# Mutating a nanobody against a transmembrane protein

Target, a transmembrane protein (possibly one domain of it): MPDTSCNPLDILDFWWTAGPQSWFKRDPHFDAIIRDRFSGCMEAALSGRLDAWADTPHGALALLLLLDQFPRNVFRDDARAFAGDARAQAIAAKAVDAGFDRAFPKDGRTFFYLPFEHAEDMAQQERAVDLFRRLGDQTYYHYALVHMDVIRRFGRFPHRNAVLGRASTAAEKAYLDDGGFGA

Starting nanobody, numbered sequentially like the target: QVQLVESGGGLVQAGGSLTLSCVASGRTRSLFATGWFRQAPGKEREFVAAIFRLTGLTNYADSVKGRFTISRDDAKNTVYLQMNSLKPEETAVYYCAAAKGGYLLDGPDWYDYWGQGTQVTVSS

Predicted complex (target, then binder):
Amino acid sequence: MPDTSCNPLDILDFWWTAGPQSWFKRDPHFDAIIRDRFSGCMEAALSGRLDAWADTPHGALALLLLLDQFPRNVFRDDARAFAGDARAQAIAAKAVDAGFDRAFPKDGRTFFYLPFEHAEDMAQQERAVDLFRRLGDQTYYHYALVHMDVIRRFGRFPHRNAVLGRASTAAEKAYLDDGGFGA
Amino acid sequence: QVQLVESGGGLVQAGGSLTLSCVASGRTRSLFATGWFRQAPGKEREFVAAIFRLTGLTNYADSVKGRFTISRDDAKNTVYLQMNSLKPEETAVYYCAAAKGGYLLDGPDWYDYWGQGTQVTVSS
Repeated sequence: MPDTSCNPLDILDFWWTAGPQSWFKRDPHFDAIIRDRFSGCMEAALSGRLDAWADTPHGALALLLLLDQFPRNVFRDDARAFAGDARAQAIAAKAVDAGFDRAFPKDGRTFFYLPFEHAEDMAQQERAVDLFRRLGDQTYYHYALVHMDVIRRFGRFPHRNAVLGRASTAAEKAYLDDGGFGA
Repeated sequence: QVQLVESGGGLVQAGGSLTLSCVASGRTRSLFATGWFRQAPGKEREFVAAIFRLTGLTNYADSVKGRFTISRDDAKNTVYLQMNSLKPEETAVYYCAAAKGGYLLDGPDWYDYWGQGTQVTVSS
């Protein structure tokens, strides 16, 4: 079980001290820090033991990082990167409906919306595109449009197929071979 | 990998126009975005414009909005920068850069590939 050292403010302080220049790079050193410091918290989040954190804006944001972002840093090229996605989607939906994202500046709001963008589901993709359009950042909006187009075409992300043990269709393979998203 | 070659630089009078080209070769299907930066003598390299390969969305530095247009020709693997109403302070070496991904594409750190640069000189 996680102890009292697992708390939302430590996660948020770590993430915002690292900053945007670190968040989306493949960086083995940064990934190792996350693994060494937060693997216990991440496991607790994945098992639902931290769900009460979702009752406050800062707790929800920290929980979404543990479920949606940290697994992607720790489990590169591994199906476990996606293990938190369903829980993150549910928590993000509730948090956004409650207006928790509005407690933060733009770069904090992003992490409430990314779980929708990561969903292999068209309705959640449409929600992500609308939220990122309103956010007003052209790069995040571009990524949202790209993700939604992939789900519109294929119903899933072909770049995940190998890691998830899913056979690619001919159309999906052609898309990846032509330099499609995630290729 | 990817190689970028700029062309179209030169001398132009203030108020004039110039078109820069950036031809990409190699594994260009892996590119996410292509952009232009510029560097005046003694100054830091600054963002000018970028275009996203898959959506065609564009981003511009505030100082060039409405005067510069970034565009692309996918058949030629070429990105263009149309520069209108040029000012003397826009004299600089202009660099083409390309990124395989990233979120801070108005800064140079996310760009993986760089051209050699082309000189643009705007006379009074």

Every structure and binding effect described here is a computational prediction, not a measurement.

## Thr58→Ser

Against the starting design, Thr58→Ser is predicted to leave a poorer binder. The mutation removes a methyl group in CDR2, but neither version can be placed reliably on the target, so contacts offer no explanation. The starting design remains the current lead.

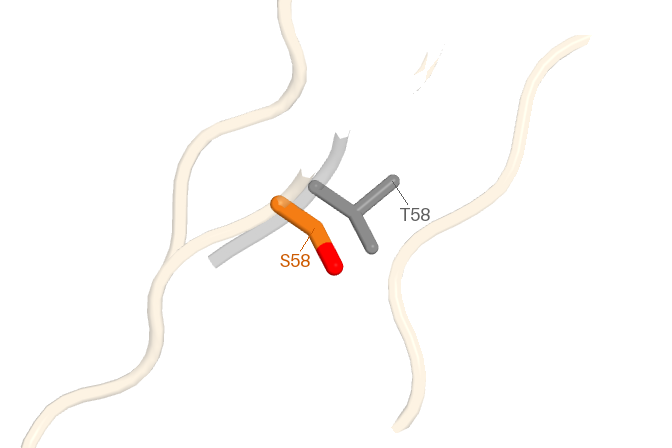
Thr58→Ser, with the old side chain gray and the new one orange; target residues, otherwise blue, are too distant to appear. Only one of the repeated predictions is pictured each time, with dashes for its possible hydrogen bonds; some don't hold up in repeat predictions, and the text doesn't count them.

## Leu31→Ile and Phe32→Asn

Predicted affinity for this CDR1 pair is greatly improved. The nanobody now adopts a defined pose, with Asn32 hydrogen-bonding to the target's His142 and Tyr143, while Ile31 makes no consistent contact. A small amide plausibly suits these polar rings better than phenylalanine does, although neither mutation is tested alone. This design becomes the current lead.

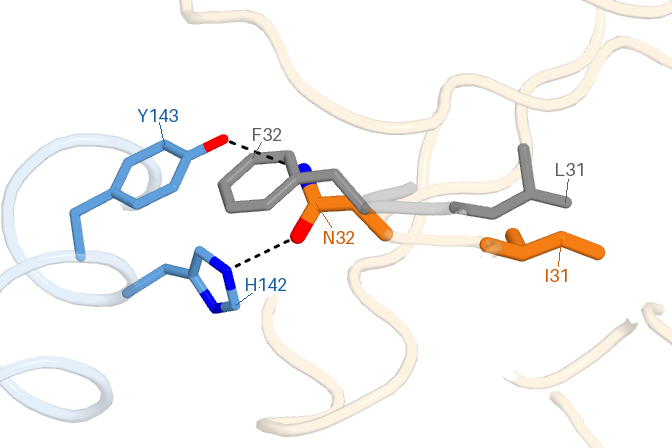
Leu31→Ile and Phe32→Asn, with target His142 and Tyr143.

## Asn32→Val and Leu54→Phe

This design's affinity is estimated to be far lower than the current lead's, and its pose becomes uncertain. Valine cannot reproduce Asn32's side-chain hydrogen bonds. In CDR2, phenylalanine adds bulk where Leu54 only grazes the target's His142 and Val146. Either could be responsible, and both are discarded.

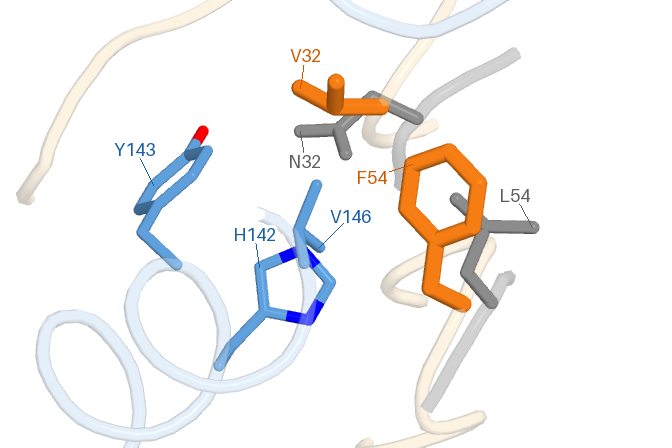
Asn32→Val and Leu54→Phe, with target His142, Tyr143 and Val146.

## Arg29→Ala and Asn59→Tyr

Computationally, this design binds comparably to the current lead. Ala29 in CDR1 still touches the target's Asp178 but gives up arginine's salt bridge. Tyr59 in CDR2 preserves hydrogen bonding to target Thr139, adds a bond to its backbone and rests against Gln138. Other contacts shift too, so gains and losses may cancel. The current lead stands.

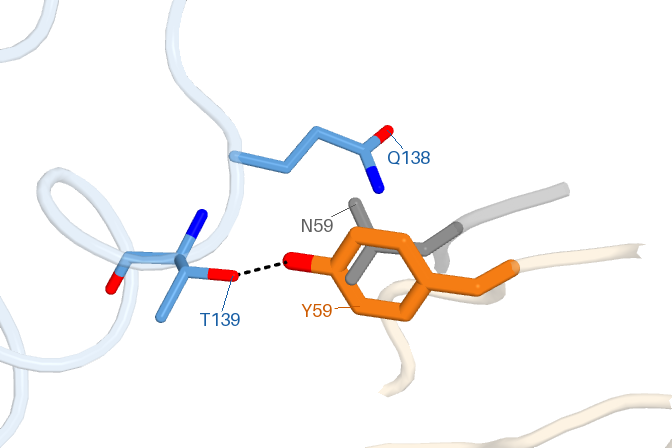
Asn59→Tyr, with target Gln138 and Thr139.

## Phe52→Ile and Gly101→Lys

The nanobody bearing these mutations is expected to stick far worse than the current lead, and no reliable pose emerges. Phe52 in CDR2 lies against the target's Thr139, His142 and Tyr143, a surface that branched isoleucine may cover poorly. Lysine also adds length and charge in CDR3, where Gly101 brushes target Tyr143. The effects cannot be separated, and neither mutation is kept.

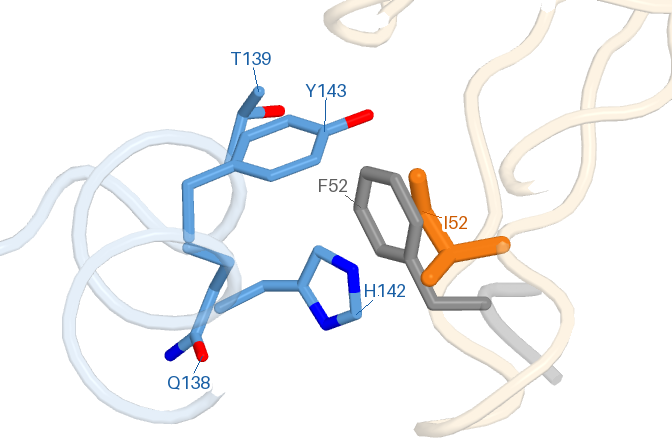
Phe52→Ile, with target Gln138, Thr139, His142 and Tyr143.

## Leu57→Tyr

Against the current lead, Leu57→Tyr is predicted to give a poorer binder. Leucine in CDR2 nestles against the target's Gln138, Tyr141 and His142; tyrosine loses His142. Nearby, binder Thr55 leaves target Leu145, and binder Asn59 loses its bond to target Thr139. CDR1 gains hydrogen bonds to the target backbone but brings its Arg29 near the like-charged target Arg153. The larger ring seems to shift the whole fit, and leucine stays.

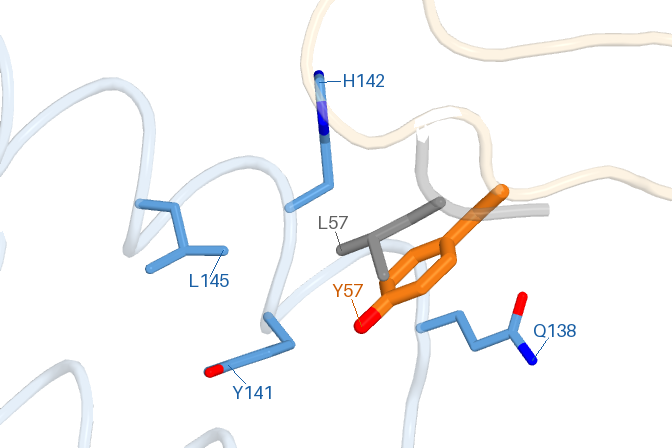
Leu57→Tyr, with target Gln138, Tyr141, His142 and Leu145.

## Ala99→Asn and Gly107→Tyr

Predicted affinity for this CDR3 pair is improved. Position 99 makes no lasting target contact before or after, while Tyr107 just reaches the target's Gln21, which glycine does not. So light a touch explains little, and either mutation might instead help shape the loop. Both enter the current lead.

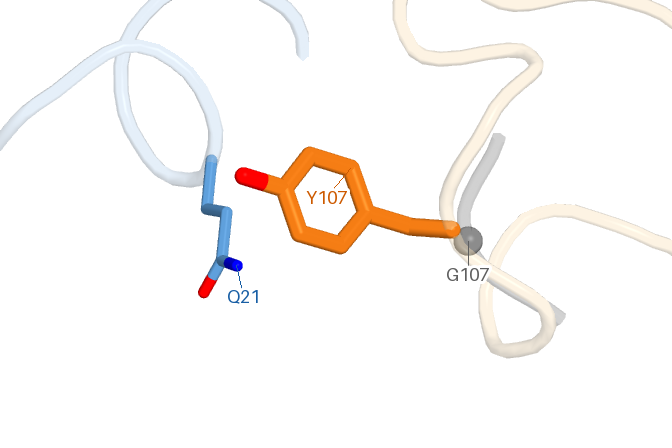
Gly107→Tyr, with target Gln21.

## Asn32→Ala and Gly102→Ile

The estimated affinity here is far below the current lead's. Alanine trades Asn32's hydrogen bond to the target's Tyr143 for a faint touch. Ile102 in CDR3 keeps glycine's backbone bond to that tyrosine, but binder Leu104 loses contact with target Gln21. The missing amide, a crowded loop or both could be at fault. The pair is dropped.

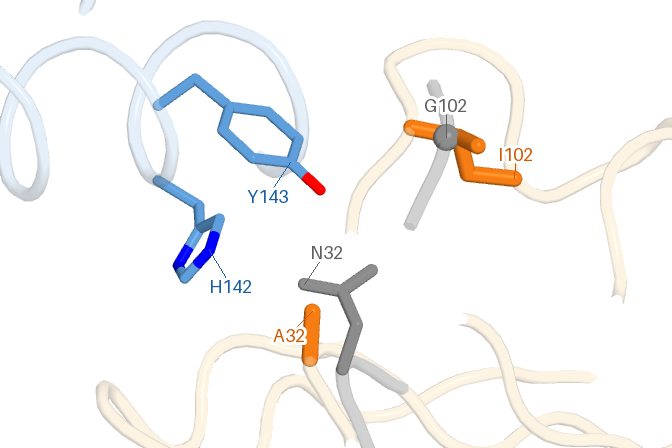
Asn32→Ala and Gly102→Ile, with target His142 and Tyr143.

## Asn32→Phe and Tyr107→Gln

Computationally, this design binds far less favorably than the current lead. The restored Phe32 leans on the target's His142 and Tyr143 without the hydrogen bond, and Gln107 no longer reaches target Gln21. Binder Phe52 also loses target Tyr143, and binder Asn59 its bond to target Thr139. The ring at 32 may disturb its neighbors, though it is not the only change. Asn32 and Tyr107 stay.

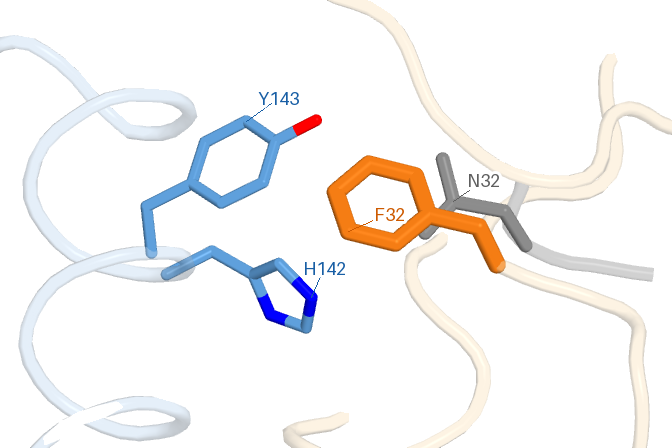
Asn32→Phe, with target His142 and Tyr143.

## Phe52→Tyr and Tyr103→His

This nanobody is expected to stick about as well as the current lead. Tyr52 keeps phenylalanine's contacts and hydrogen-bonds to the target's Thr139, while binder Asn59 loses its bond to that residue. In CDR3, His103 touches target Phe24, Thr139, Tyr140 and Tyr143, just as tyrosine does. These ring-for-ring swaps appear to preserve the fit, but the current lead is retained.

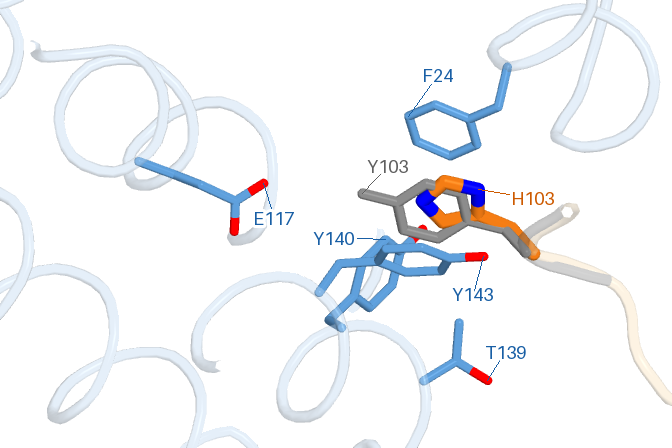
Tyr103→His, with target Phe24, Glu117, Thr139, Tyr140 and Tyr143.

## Phe52→His and Asn59→Ser

Against the current lead, this pair is predicted to leave a much poorer binder. His52 hydrogen-bonds to the target's Thr139 and His142 but loses Tyr143, and the shorter Ser59 no longer holds Thr139. The new polar contacts apparently cannot make up for these losses. Neither mutation is carried forward.

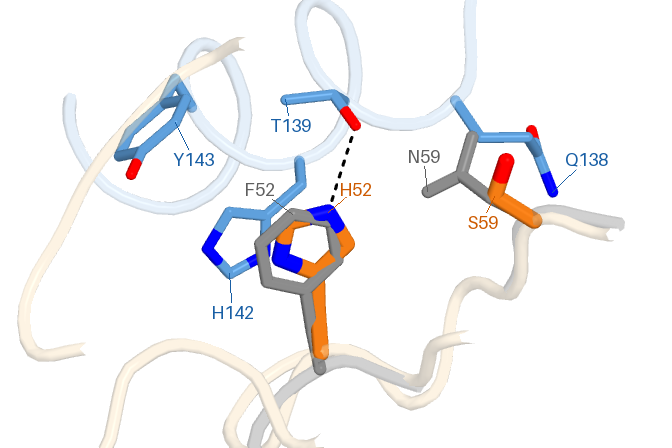
Phe52→His and Asn59→Ser, with target Gln138, Thr139, His142 and Tyr143.

## Tyr103→Arg and Tyr107→Arg

Predicted affinity for this pair is essentially unaltered. Arg103 still lies along the target's Phe24, Thr139 and Tyr143, giving up Tyr140 but forming a salt bridge with Glu117. Arg107 loses the light contact with target Gln21. The charge pair may offset the lost packing, and the current lead is unchanged.

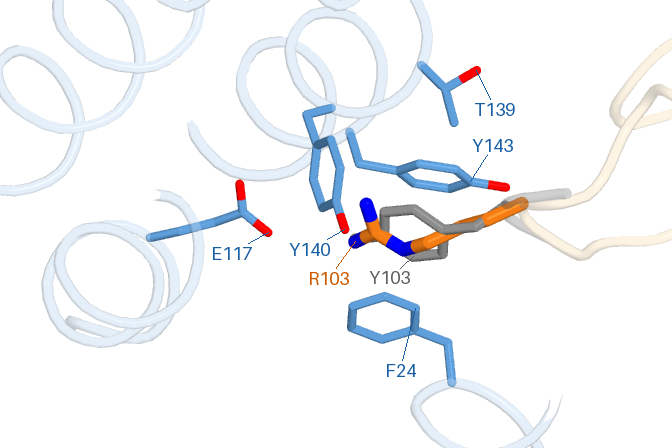
Tyr103→Arg, with target Phe24, Glu117, Thr139, Tyr140 and Tyr143.

## Gly101→Glu

The Gly101→Glu design's affinity is estimated to be close to the current lead's. Glycine only skims the target's Tyr143, and glutamate finds no regular partner. There is evidently room for a side chain here, which hints that bulk at 101 was not the main problem in the earlier pairing of Lys101 with Ile52. Glycine is kept.

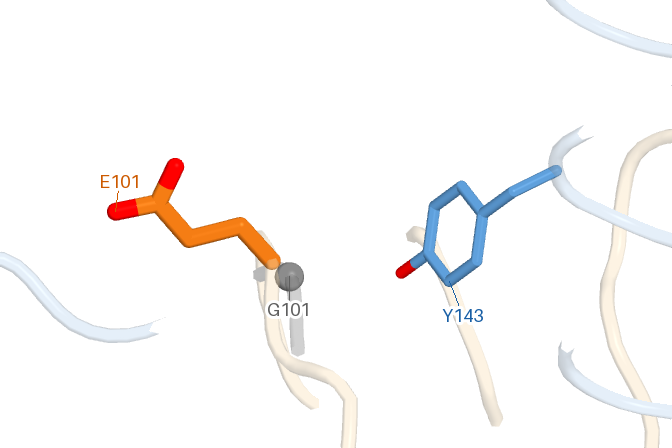
Gly101→Glu, with target Tyr143.

## Leu57→Ile and Leu104→Ile

Computationally, this design binds unfavorably compared with the current lead. Ile57 still meets the target's Gln138, Tyr141 and His142, and Ile104 in CDR3 still meets its Pro20 and Gln21. Elsewhere, a little packing is gained and binder Asn59's bond to target Thr139 is lost. The contacts do not clearly explain the decline, though branching nearer the backbone may fit less snugly. Both leucines remain.

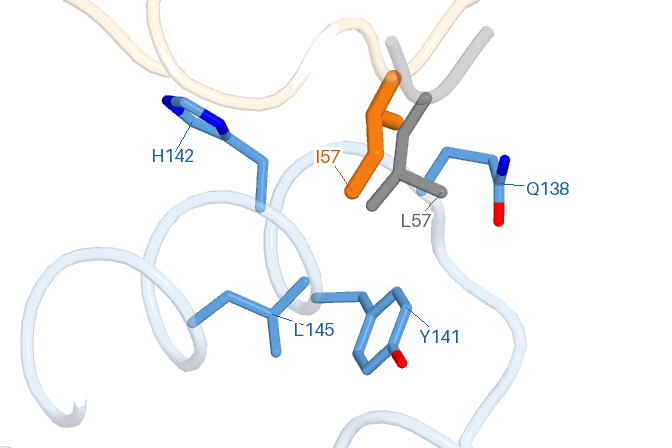
Leu57→Ile, with target Gln138, Tyr141, His142 and Leu145.

## Thr58→Met and Tyr103→Arg

The nanobody bearing this pair is expected to stick worse than the current lead. Met58, like threonine, only grazes the target's Gln138. Arg103 again pairs with target Glu117, but now loses Thr139 as well as Tyr140. Since Arg103 was tolerated alongside Arg107, the cost may come from methionine or from this combination. Both mutations are set aside.

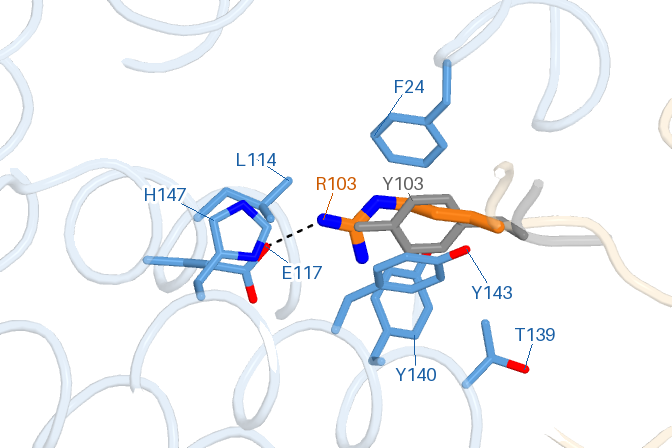
Tyr103→Arg, with target residues including Phe24, Glu117, Thr139, Tyr140 and Tyr143.

## Phe52→Met

Against the current lead, Phe52→Met is predicted to give a far poorer binder. Methionine keeps the target's Thr139 and His142 and picks up Gln138, but loses Tyr143, as histidine did. This single mutation suggests that hydrophobicity alone is insufficient: the site seems to need a broad ring that reaches Tyr143. Phe52 stays.

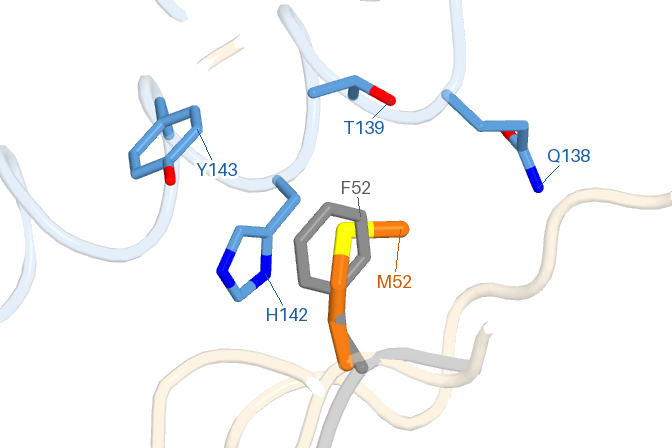
Phe52→Met, with target Gln138, Thr139, His142 and Tyr143.

## Trp110→Glu

Predicted affinity for Trp110→Glu is improved. Tryptophan in CDR3 rests against the target's Lys25, whereas glutamate makes no persistent target contact, so the contacts do not account for the gain. Longer-range attraction to the lysine or a change in loop shape is conceivable. This design becomes the current lead.

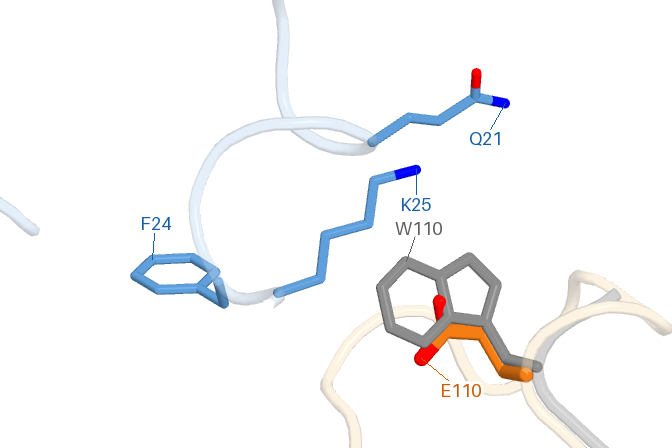
Trp110→Glu, with target Gln21, Phe24 and Lys25.

## The resulting nanobody

The best design overall carries Leu31→Ile, Phe32→Asn, Ala99→Asn, Gly107→Tyr and Trp110→Glu. It is predicted to bind far better than the starting nanobody, with a confidently modelled interface.

Its sequence: QVQLVESGGGLVQAGGSLTLSCVASGRTRSINATGWFRQAPGKEREFVAAIFRLTGLTNYADSVKGRFTISRDDAKNTVYLQMNSLKPEETAVYYCAANKGGYLLDYPDEYDYWGQGTQVTVSS

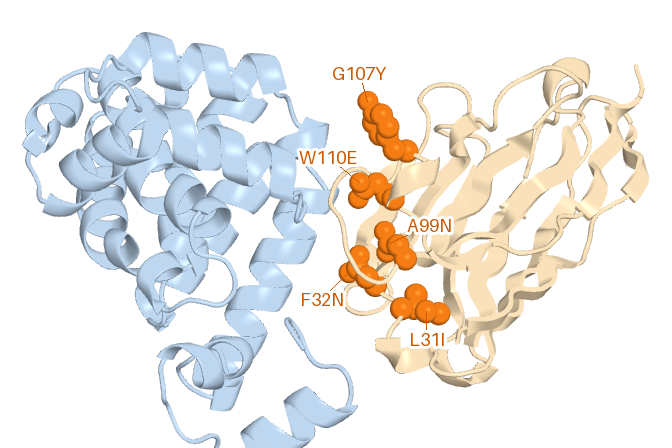
The whole complex, with the target pale blue, the binder pale orange and the side chains that differ from the start as orange spheres.

## What this target wants from a binder

The predictions favor a binder that covers the target's helical stretch from Gln138 to Val146, especially Tyr143. Binder Asn32 and the backbone of Gly102 hydrogen-bond to this tyrosine, while Phe52 and Tyr103 lie against it.

Position 52 favors phenylalanine, with tyrosine apparently tolerated. Position 32 favors a small polar amide, although its alternatives were only tried in pairs. Leucine suits position 57, against target Gln138, Tyr141 and His142, and nearby Thr55 hydrogen-bonds to that histidine. Position 103 is more permissive, accepting histidine and, in one pairing, arginine.

Toward the edges, binder Leu104 covers target Pro20 and Gln21, and binder Tyr107 also meets Gln21. Binder Arg29 pairs with target Asp178 and binder Asn59 with target Thr139, though each bond can be lost in a design of similar predicted affinity. At 110, glutamate is favored over tryptophan.

The predictions argue against methionine at 52, tyrosine at 57 and, less conclusively, nonpolar side chains at 32. Above all, avoid giving up contact with the target's Tyr143 to gain contacts elsewhere.